# Side-chain substitutions in a minibinder against TsaE

The target is the tRNA threonylcarbamoyladenosine biosynthesis protein TsaE from Flavobacteriia.

Target sequence: MHTTDFICHPSDWMDWAQEHQAALLGPVAIVGDMGAGKTTAVKYWLQAMGSPDAGSSPTFTLIQPYDSPHGVIYHADFYRLQDVAEAESLGLDEIFDSGQPIWMEWPQKITNLLPEEMAILRIDIQADGCRKVTLETKP

Starting binder: PPPPPPPPPPALAEIREALAAGDIDEAVRLFRRLLKRIVRERNREAFDELFENPEFREIMLNPDFFWSAYSLIREARRALRRAR

Predicted complex (target, then binder):
């Protein structure tokens, strides 16, 4: 199933996240160019999910856990990943097997480790500055 | 005689060229063909080597390509495992 939405103001992510909560409560691959707003989206998603600690990027760690009323939510950013062995040491298979939410920036870096059942979100910058966001989910 | 060759670098070069031309459909078609050959030959080593290939890593960074290619990778992985 594909859905297409437009995010023209960063705060539009709040309503979007509430509408798509079921997908966000599982693994999500976030694809888009540098500067597309992936990290900003995650910050609003954490806010929408009720995390008290929303807002920090995992710039010094590859995976950052956040508390929420839905349990632990993971934000991962693989931009700086040097090799797949590093990612394997982080316990990704345990996170994926548990079904806990994990929202991944630069998932391409770990393509061989990604779970078979996963939502994929694509963020495309439009000429007017809005983001066209396309979400693929499996029923 | 030597074992069947791994997927040749020219296959990845053709995919890269299609992506550079903006032809995502052609890139995906070429990639599907590459994966079908790997599966037909049961060449698990060639499949695993894709993910370590720098050219493959570069083309996977293209969001349009990744969007379509991931499901093909999943299908190929299942086929190589056999139903056991």
């Amino acid at each position: 199933m594909h859905t297409t939405d437009f995010i023209c103001h960063p705060s539009d992510w709040m309503d979007w996240a509430q509408e798509h909560q079921a997908a966000l409560l599982g693994p999500v691959a976030i694809v888009g160019d540098m500067g597309a707003g992936k990290t900003t989206a995650v910050k609003y998603w954490l806010q929408a999910m009720g995390s008290p600690d929303a807002g920090s990027s995992p710039t010094f760690t590859l995976i950052q856990p956040y508390d929420s009323p839905h349990g632990v939510i993971y934000h991962a950013d693989f931009y700086r990943l040097q090799d797949v062995a590093e990612a394997e040491s982080l316990g990704l298979d345990e996170i994926f097997d548990s079904g806990q939410p994990i929202w991944m920036e630069w998932p391409q870096k770990i393509t061989n480790l990604l779970p078979e059942e996963m939502a994929i979100l694509r963020i495309d910058i439009q000429a007017d500055g809005c983001r066209k966001v396309t979400l693929e989910t499996k029923p | 005689p030597p074992p069947p060759p791994p997927p040749p670098p020219p296959a990845l070069a053709e995919i890269r060229e299609a992506l550079a031309a903006g032809d995502i459909d052609e890139a995906v078609r070429l990639f599907r063909r590459l994966l079908k050959r790997i599966v037909r030959e049961r060449n698990r080593e060639a499949f695993d080597e894709l993910f370590e290939n720098p050219e493959f890593r570069e083309i996977m960074l293209n969001p349009d390509f990744f969007w379509s290619a991931y499901s093909l990778i999943r299908e190929a992985r299942r086929a190589l495992r056999r139903a056991r």

All structures and binding changes here are computed predictions, not laboratory measurements.

## The hydrophobic patch around the target's V31

The first mutant is L61G/F66V/R74E. In the starting binder, L61 leans on the target's W106, F66 covers its V31, P107, Q108 and L114, and R74 hydrogen-bonds to its E116 backbone. Predicted affinity falls. No reliable complex emerges, perhaps because two hydrophobic side chains shrink while a negative charge arrives beside E116.

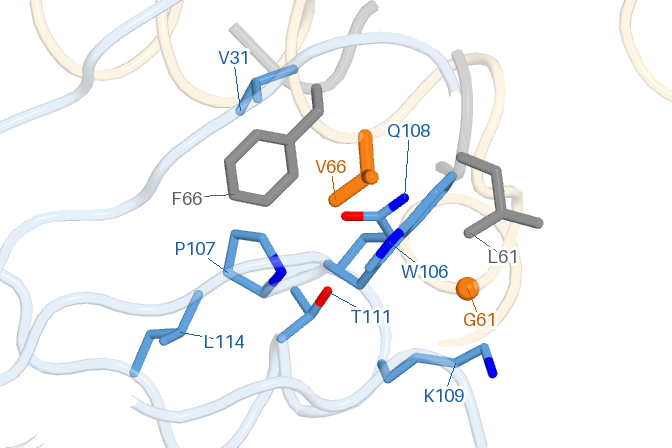
F66V and L61G near the target's V31, W106 and Q108, with old side chains gray, new ones orange and target residues blue. These views use one predicted model apiece and draw its polar contacts as dashes; the description keeps to bonds found in a majority of the models.

R57K/M60K/F66A changes the same phenylalanine, along with R57, which grazes the target's Q82 and V84, and M60, which rests on its T111. The mutant comes out behind in the prediction, with its placement uncertain. Alanine would leave much of the patch uncovered, though either lysine could contribute.

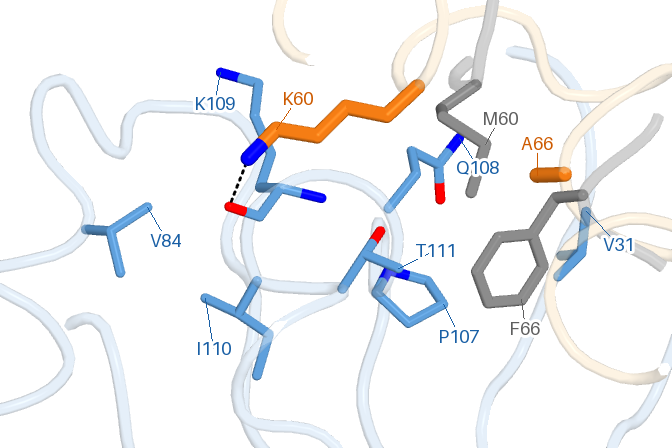
F66A and M60K with the target's V31, P107, Q108 and T111.

F51Y/F66M pairs another replacement of F66 with a hydroxyl added to F51, which lies against the target's T111 and N112. This is predicted to impair binding, and the model again cannot settle on an arrangement. Flexible methionine may substitute poorly for a flat ring, or the hydroxyl may be hard to accommodate.

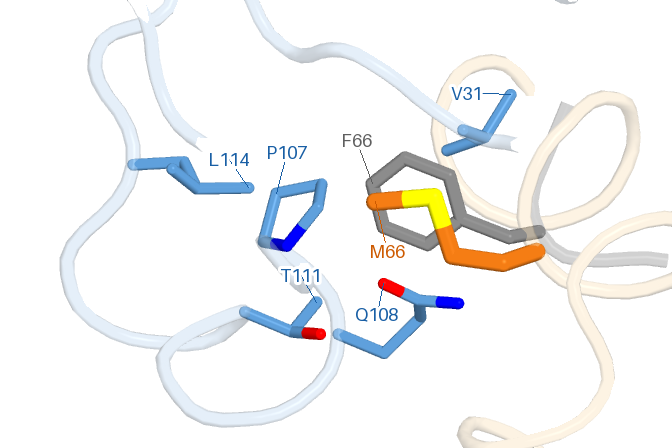
F66M among the target's V31, P107, Q108 and L114.

P63T/S71N alters a loop proline touching the target's V31 and a helix 5 serine with no stable partner. Predicted affinity rises, and both substitutions enter the running best. T63 keeps V31 and reaches the target's R122, N71 brushes its E136, and the binder's Y70 loses a hydrogen bond to the target's L114 backbone. Wider coverage of the target's strands may explain the gain, but neither substitution is isolated.

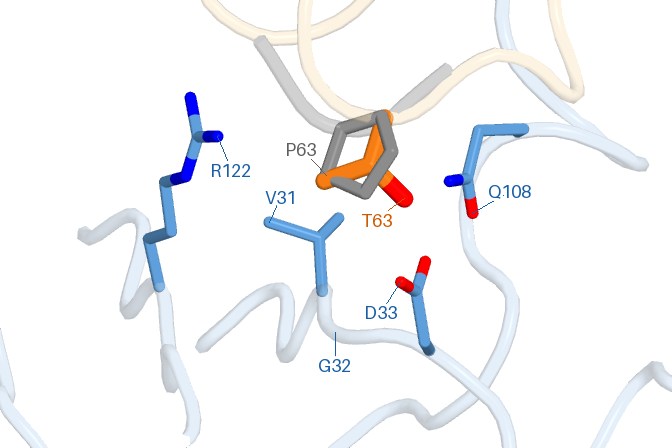
P63T beside the target's V31 and R122.

## The target's E116 loop and its neighbors

P2S/I24V/R74H changes two residues without lasting target contacts, plus the arginine bonded to the target's E116 backbone. Predicted affinity is about level, so the running best stays. H74 still lies against E116 but loses the hydrogen bond, and the binder's R81 loses its salt bridge to E116. Neither interaction seems essential here.

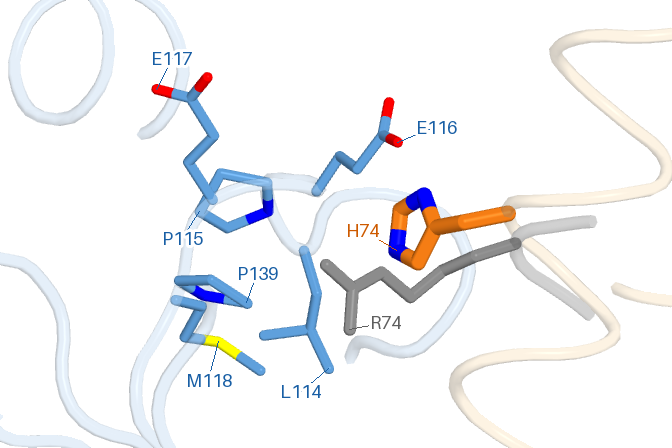
R74H near the target's P115, E116 and M118.

In R57K/D64S/Y70L, R57 starts with only glancing contacts and D64 forms a salt bridge with the target's R122. Y70 touches the target's T111, L114, M118 and I120 and hydrogen-bonds to its P115 backbone. The prediction shows little change, and nothing is carried forward. K57 makes no steady contact, S64 hydrogen-bonds to R122, and L70 retains the three hydrophobic partners. New contacts from the binder's T63 and F66 may offset the losses.

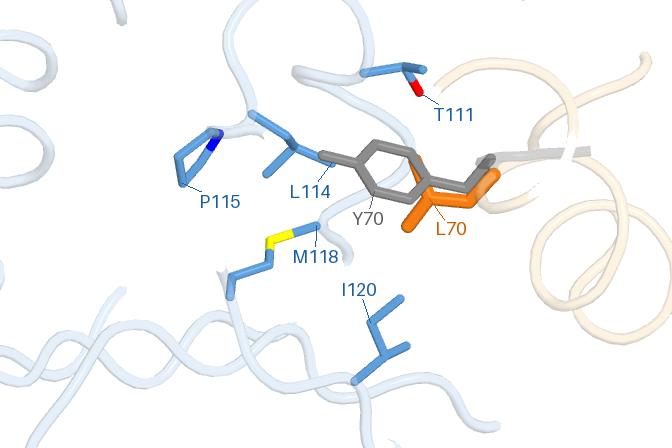
Y70L with the target's L114, P115, M118 and I120.

T63Y/R77H replaces the threonine touching the target's V31 and R122 and an arginine hydrogen-bonded to its N112 backbone. The mutant is far less likely to bind, by the model, and has no dependable docking position. Tyrosine may be too bulky for the loop site, and histidine may be too short to reach N112.

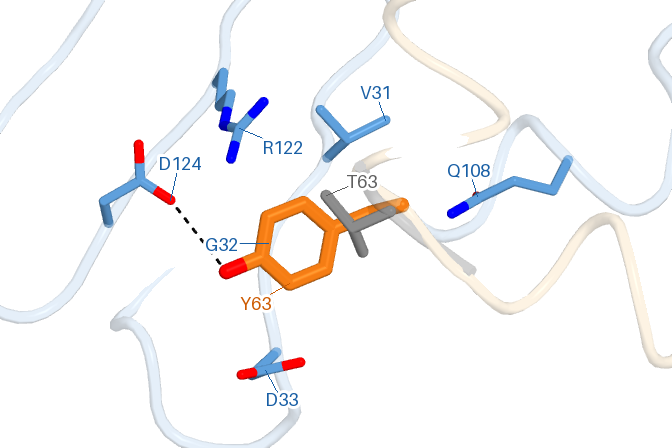
T63Y near the target's V31, G32 and R122.

## The target's Q108–N112 helix and the flanking charges

F51V/L61F/R78I involves F51 on the target's T111 and N112, L61 now on its K109, and R78 in a salt bridge with its E116. The combination is expected to reduce affinity. F61 spreads across W106, Q108 and K109, and the binder's F56 gains T111, but V51 keeps only N112 and I78 scarcely reaches E116. The added aromatic contact apparently does not make up for the losses.

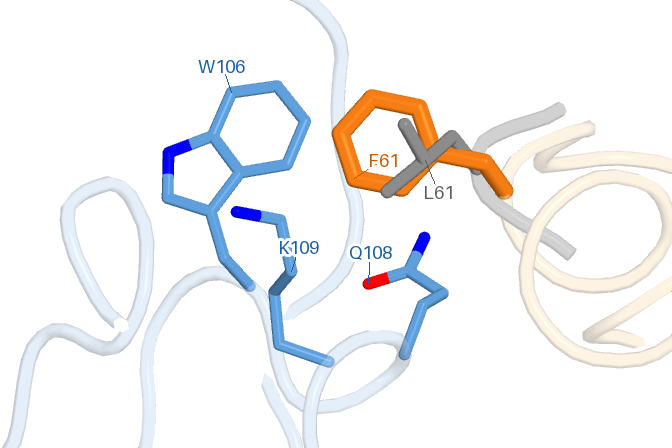
L61F against the target's W106, Q108 and K109.

L61V/D64N/R81E shortens the leucine on the target's K109 and changes two salt-bridging residues, D64 opposite its R122 and R81 opposite its E116. Predicted affinity drops, and the complex is too uncertain to read contacts from. Repulsion between the new glutamate and E116 is one plausible cause.

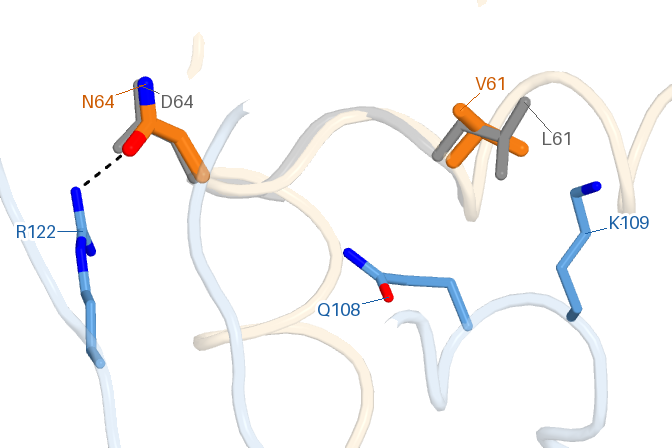
L61V and D64N with the target's Q108, K109 and R122.

F51L/Y70M/R77I removes the ring on the target's T111 and N112, the ring over its L114 and M118, and the arginine bonded to its N112 backbone. It comes out behind in the prediction. L51 keeps only N112, M70 keeps only L114 and I120, and I77 merely skims E116, while the binder's R74 shifts from E116 toward I120. Thinner coverage around the target's T111 and N112 may be responsible.

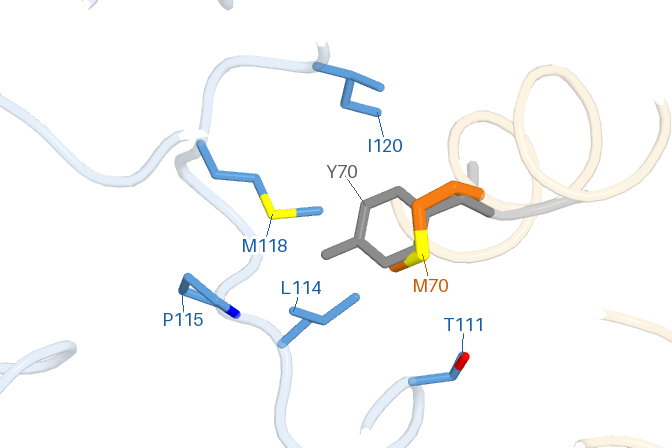
Y70M near the target's T111, L114, M118 and I120.

D64W/R74Y puts aromatic rings in place of the aspartate paired with the target's R122 and the arginine lying along its E116. By the model, this mutant is less likely to bind. It yields no trustworthy structure of the complex, so crowding by either ring is only a guess.

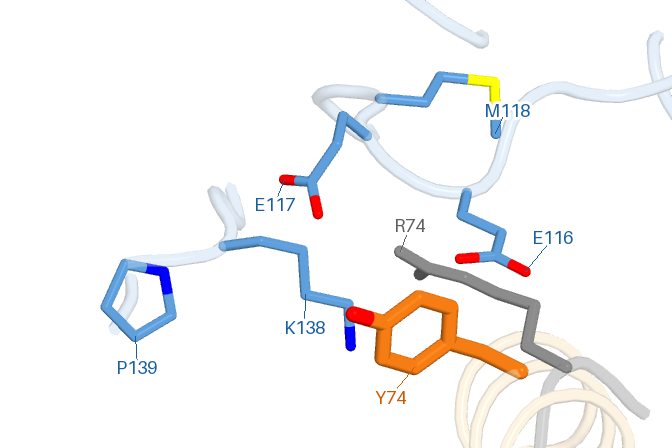
R74Y beside the target's E116, E117 and M118.

D64N/R74H makes smaller changes to those same partners of the target's R122 and E116. Predicted affinity falls. N64 makes only marginal contact with R122, and H74 touches E116 without the hydrogen bond. Each interaction was altered earlier at little cost, so weakening both together may matter, although the contacts do not settle this.

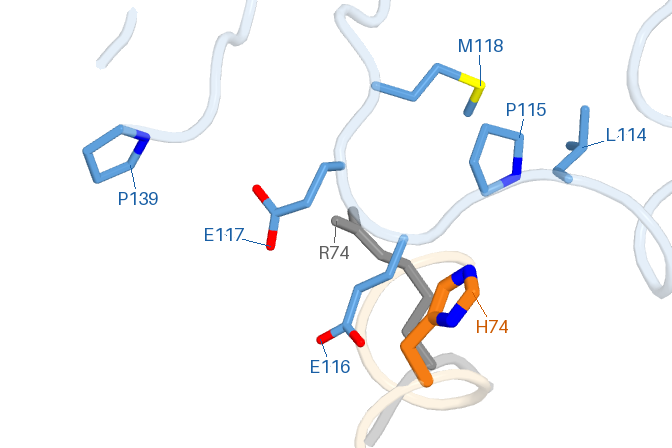
R74H with the target's L114, P115 and E116.

## The target's strand surface and adjoining helix

M60E/W67F changes the methionine on the target's T111 and a tryptophan spanning its I120, R122, T134 and E136. Predicted binding is essentially unchanged, and the running best stands. F67 keeps all of these partners and E60 hydrogen-bonds to T111, with small contact shifts elsewhere. The full bulk of tryptophan appears unnecessary.

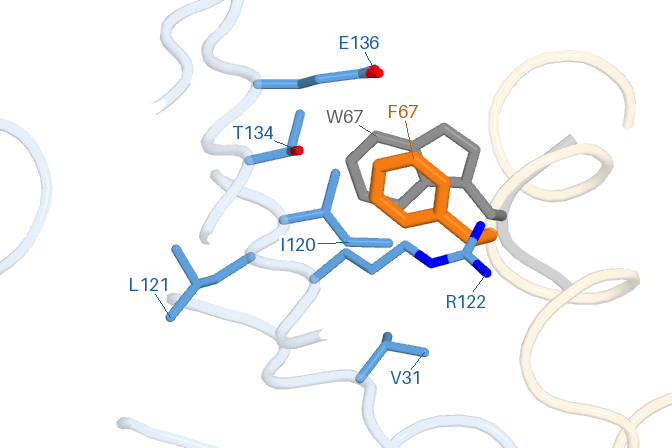
W67F over the target's I120, R122, T134 and E136.

F66H/R78E makes the ring over the target's V31 and L114 polar and reverses a charge paired with its E116. Predicted affinity falls sharply, with no credible bound arrangement. Both changes are chemically suspect, since histidine is costly to bury against hydrophobic residues and glutamate should repel E116.

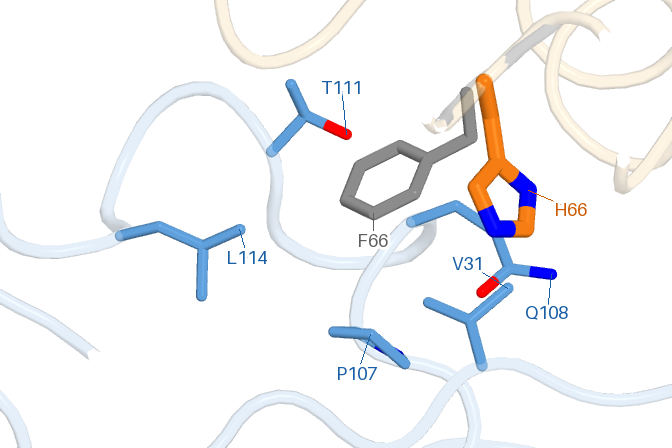
F66H among the target's V31, P107, Q108 and L114.

F66M/R77F replaces that same ring and the arginine bonded to the target's N112 backbone. The pair is expected to reduce affinity greatly, and the model cannot place the binder with confidence. A phenylalanine side chain cannot supply the hydrogen bond, and every F66 replacement has accompanied an uncertain complex, so either could be the cause.

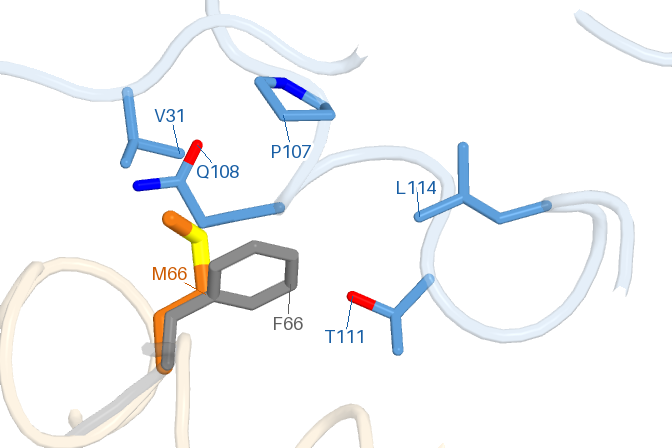
F66M laid onto the earlier design's pose, with the target's V31, P107, Q108 and L114.

L61V/I73M alters the leucine against the target's K109 and an isoleucine that only just reaches its T111. This is predicted to impair binding and leaves the orientation unresolved. Valine is shorter than leucine and less favorable in a helix, which could disturb helix 4, though I73M may share responsibility.

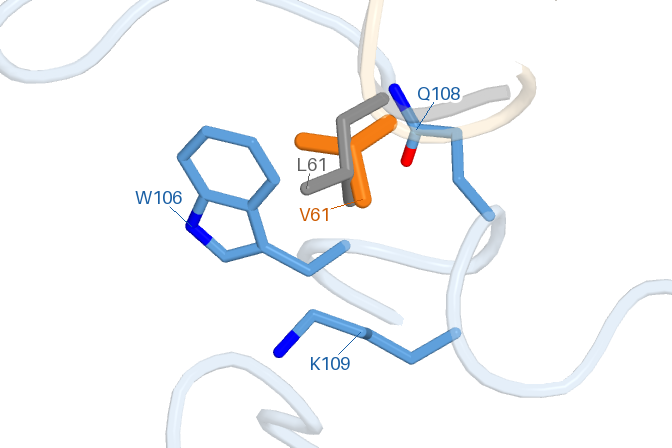
L61V near the target's W106, Q108 and K109.

L61T/R81H again changes the leucine on the target's K109, now with an arginine salt-bridged to its E116. The mutant trails the running best in the prediction. T61 only brushes W106 and Q108, and H81 has no stable partner, although the binder's R57 and F66 gain contacts. Since R81's bridge disappeared earlier at little cost, losing leucine seems the likelier cause.

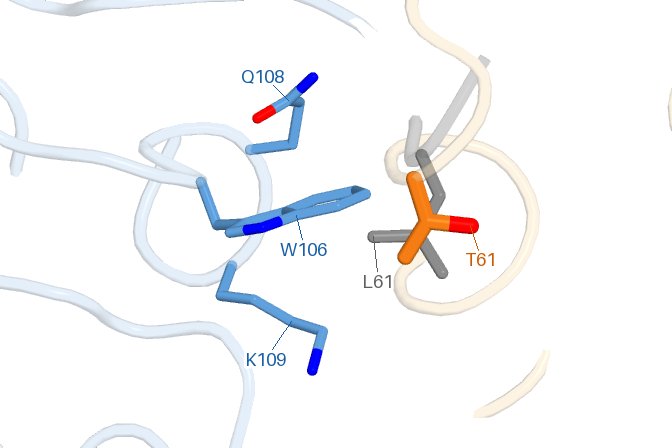
L61T with the target's W106, Q108 and K109.

W67H/R78M replaces the tryptophan across the target's strands and another arginine paired with its E116. Predicted affinity declines. H67 touches I120 and hydrogen-bonds to E136, while M78 loses contact with the target. The missing salt bridge, or a polar ring beside hydrophobic I120, could account for this.

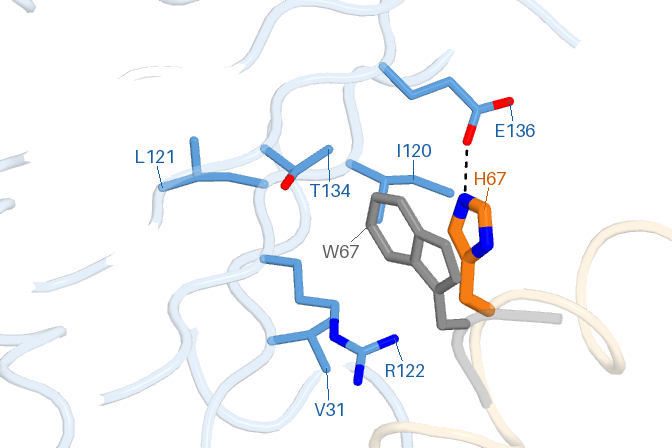
W67H near the target's I120, R122 and E136.

T63P/D64E/W67P changes the threonine on the target's V31 and R122, the aspartate paired with R122, and the tryptophan over I120 and its neighbors. The mutant is expected to enhance affinity greatly and becomes the running best. The restored P63 touches V31 and G32, P67 sits on V31 and I120, and E64 hardly contacts R122. The binder's L61 gains a backbone hydrogen bond to the target's Q108, and Y70 regains its bond to the L114 backbone, while M60 leaves T111 and Y70 leaves I120. Compact prolines may stiffen the start of helix 5 and let it seat more closely, but no single substitution can be credited.

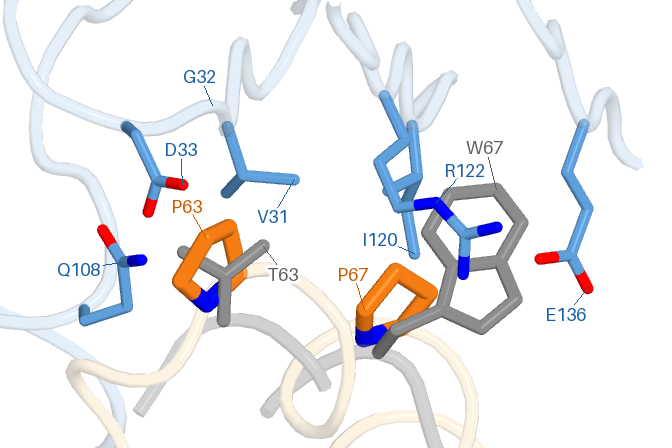
W67P and T63P with the target's V31, G32, I120 and R122.

## The complex as a whole

That mutant is the best overall. It differs from the start by D64E/W67P/S71N and comes out far ahead of it in the prediction, with a confidently modelled interface.

Final binder: PPPPPPPPPPALAEIREALAAGDIDEAVRLFRRLLKRIVRERNREAFDELFENPEFREIMLNPEFFPSAYNLIREARRALRRAR

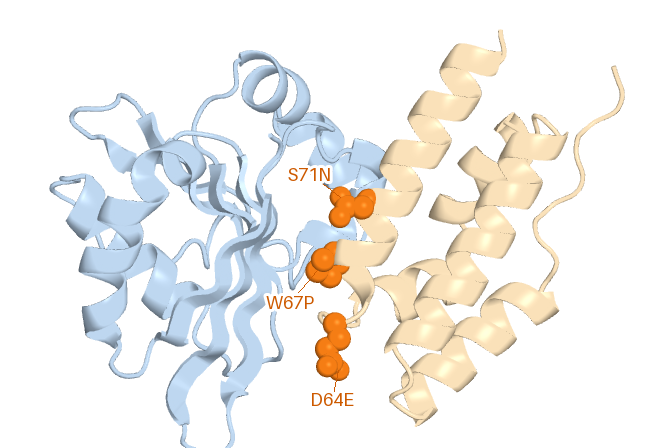
The final complex, with the target pale blue, the binder pale orange and side chains that differ from the start as orange spheres.

## What the predictions favor against TsaE

The predictions favor a hydrophobic center, with the binder's F66 over the target's V31, P107, Q108 and L114, and compact P63 and P67 flanking V31. Binder position 70 suits tyrosine, which covers the target's L114 and M118 and hydrogen-bonds to nearby backbone, though leucine is tolerated in one combination. The binder's F51 and L61 hold the target's helix at T111/N112 and Q108/K109.

At the polar edge, the favored design has N71 hydrogen-bonding to the target's E136, and R74, R78 and R81 gathered around its E116. Mutants lacking R77 also fare worse in the prediction, although its bond to the target's N112 is absent from the final interface. Neither a salt bridge to the target's R122 nor a large ring at binder position 67 appears necessary.

The predictions argue against replacing the binder's F51, L61 or F66, placing acidic side chains opposite the target's E116, or putting bulky aromatics at binder positions 63 and 64. Every substitution is tested alongside others, so these preferences remain inferences from combinations.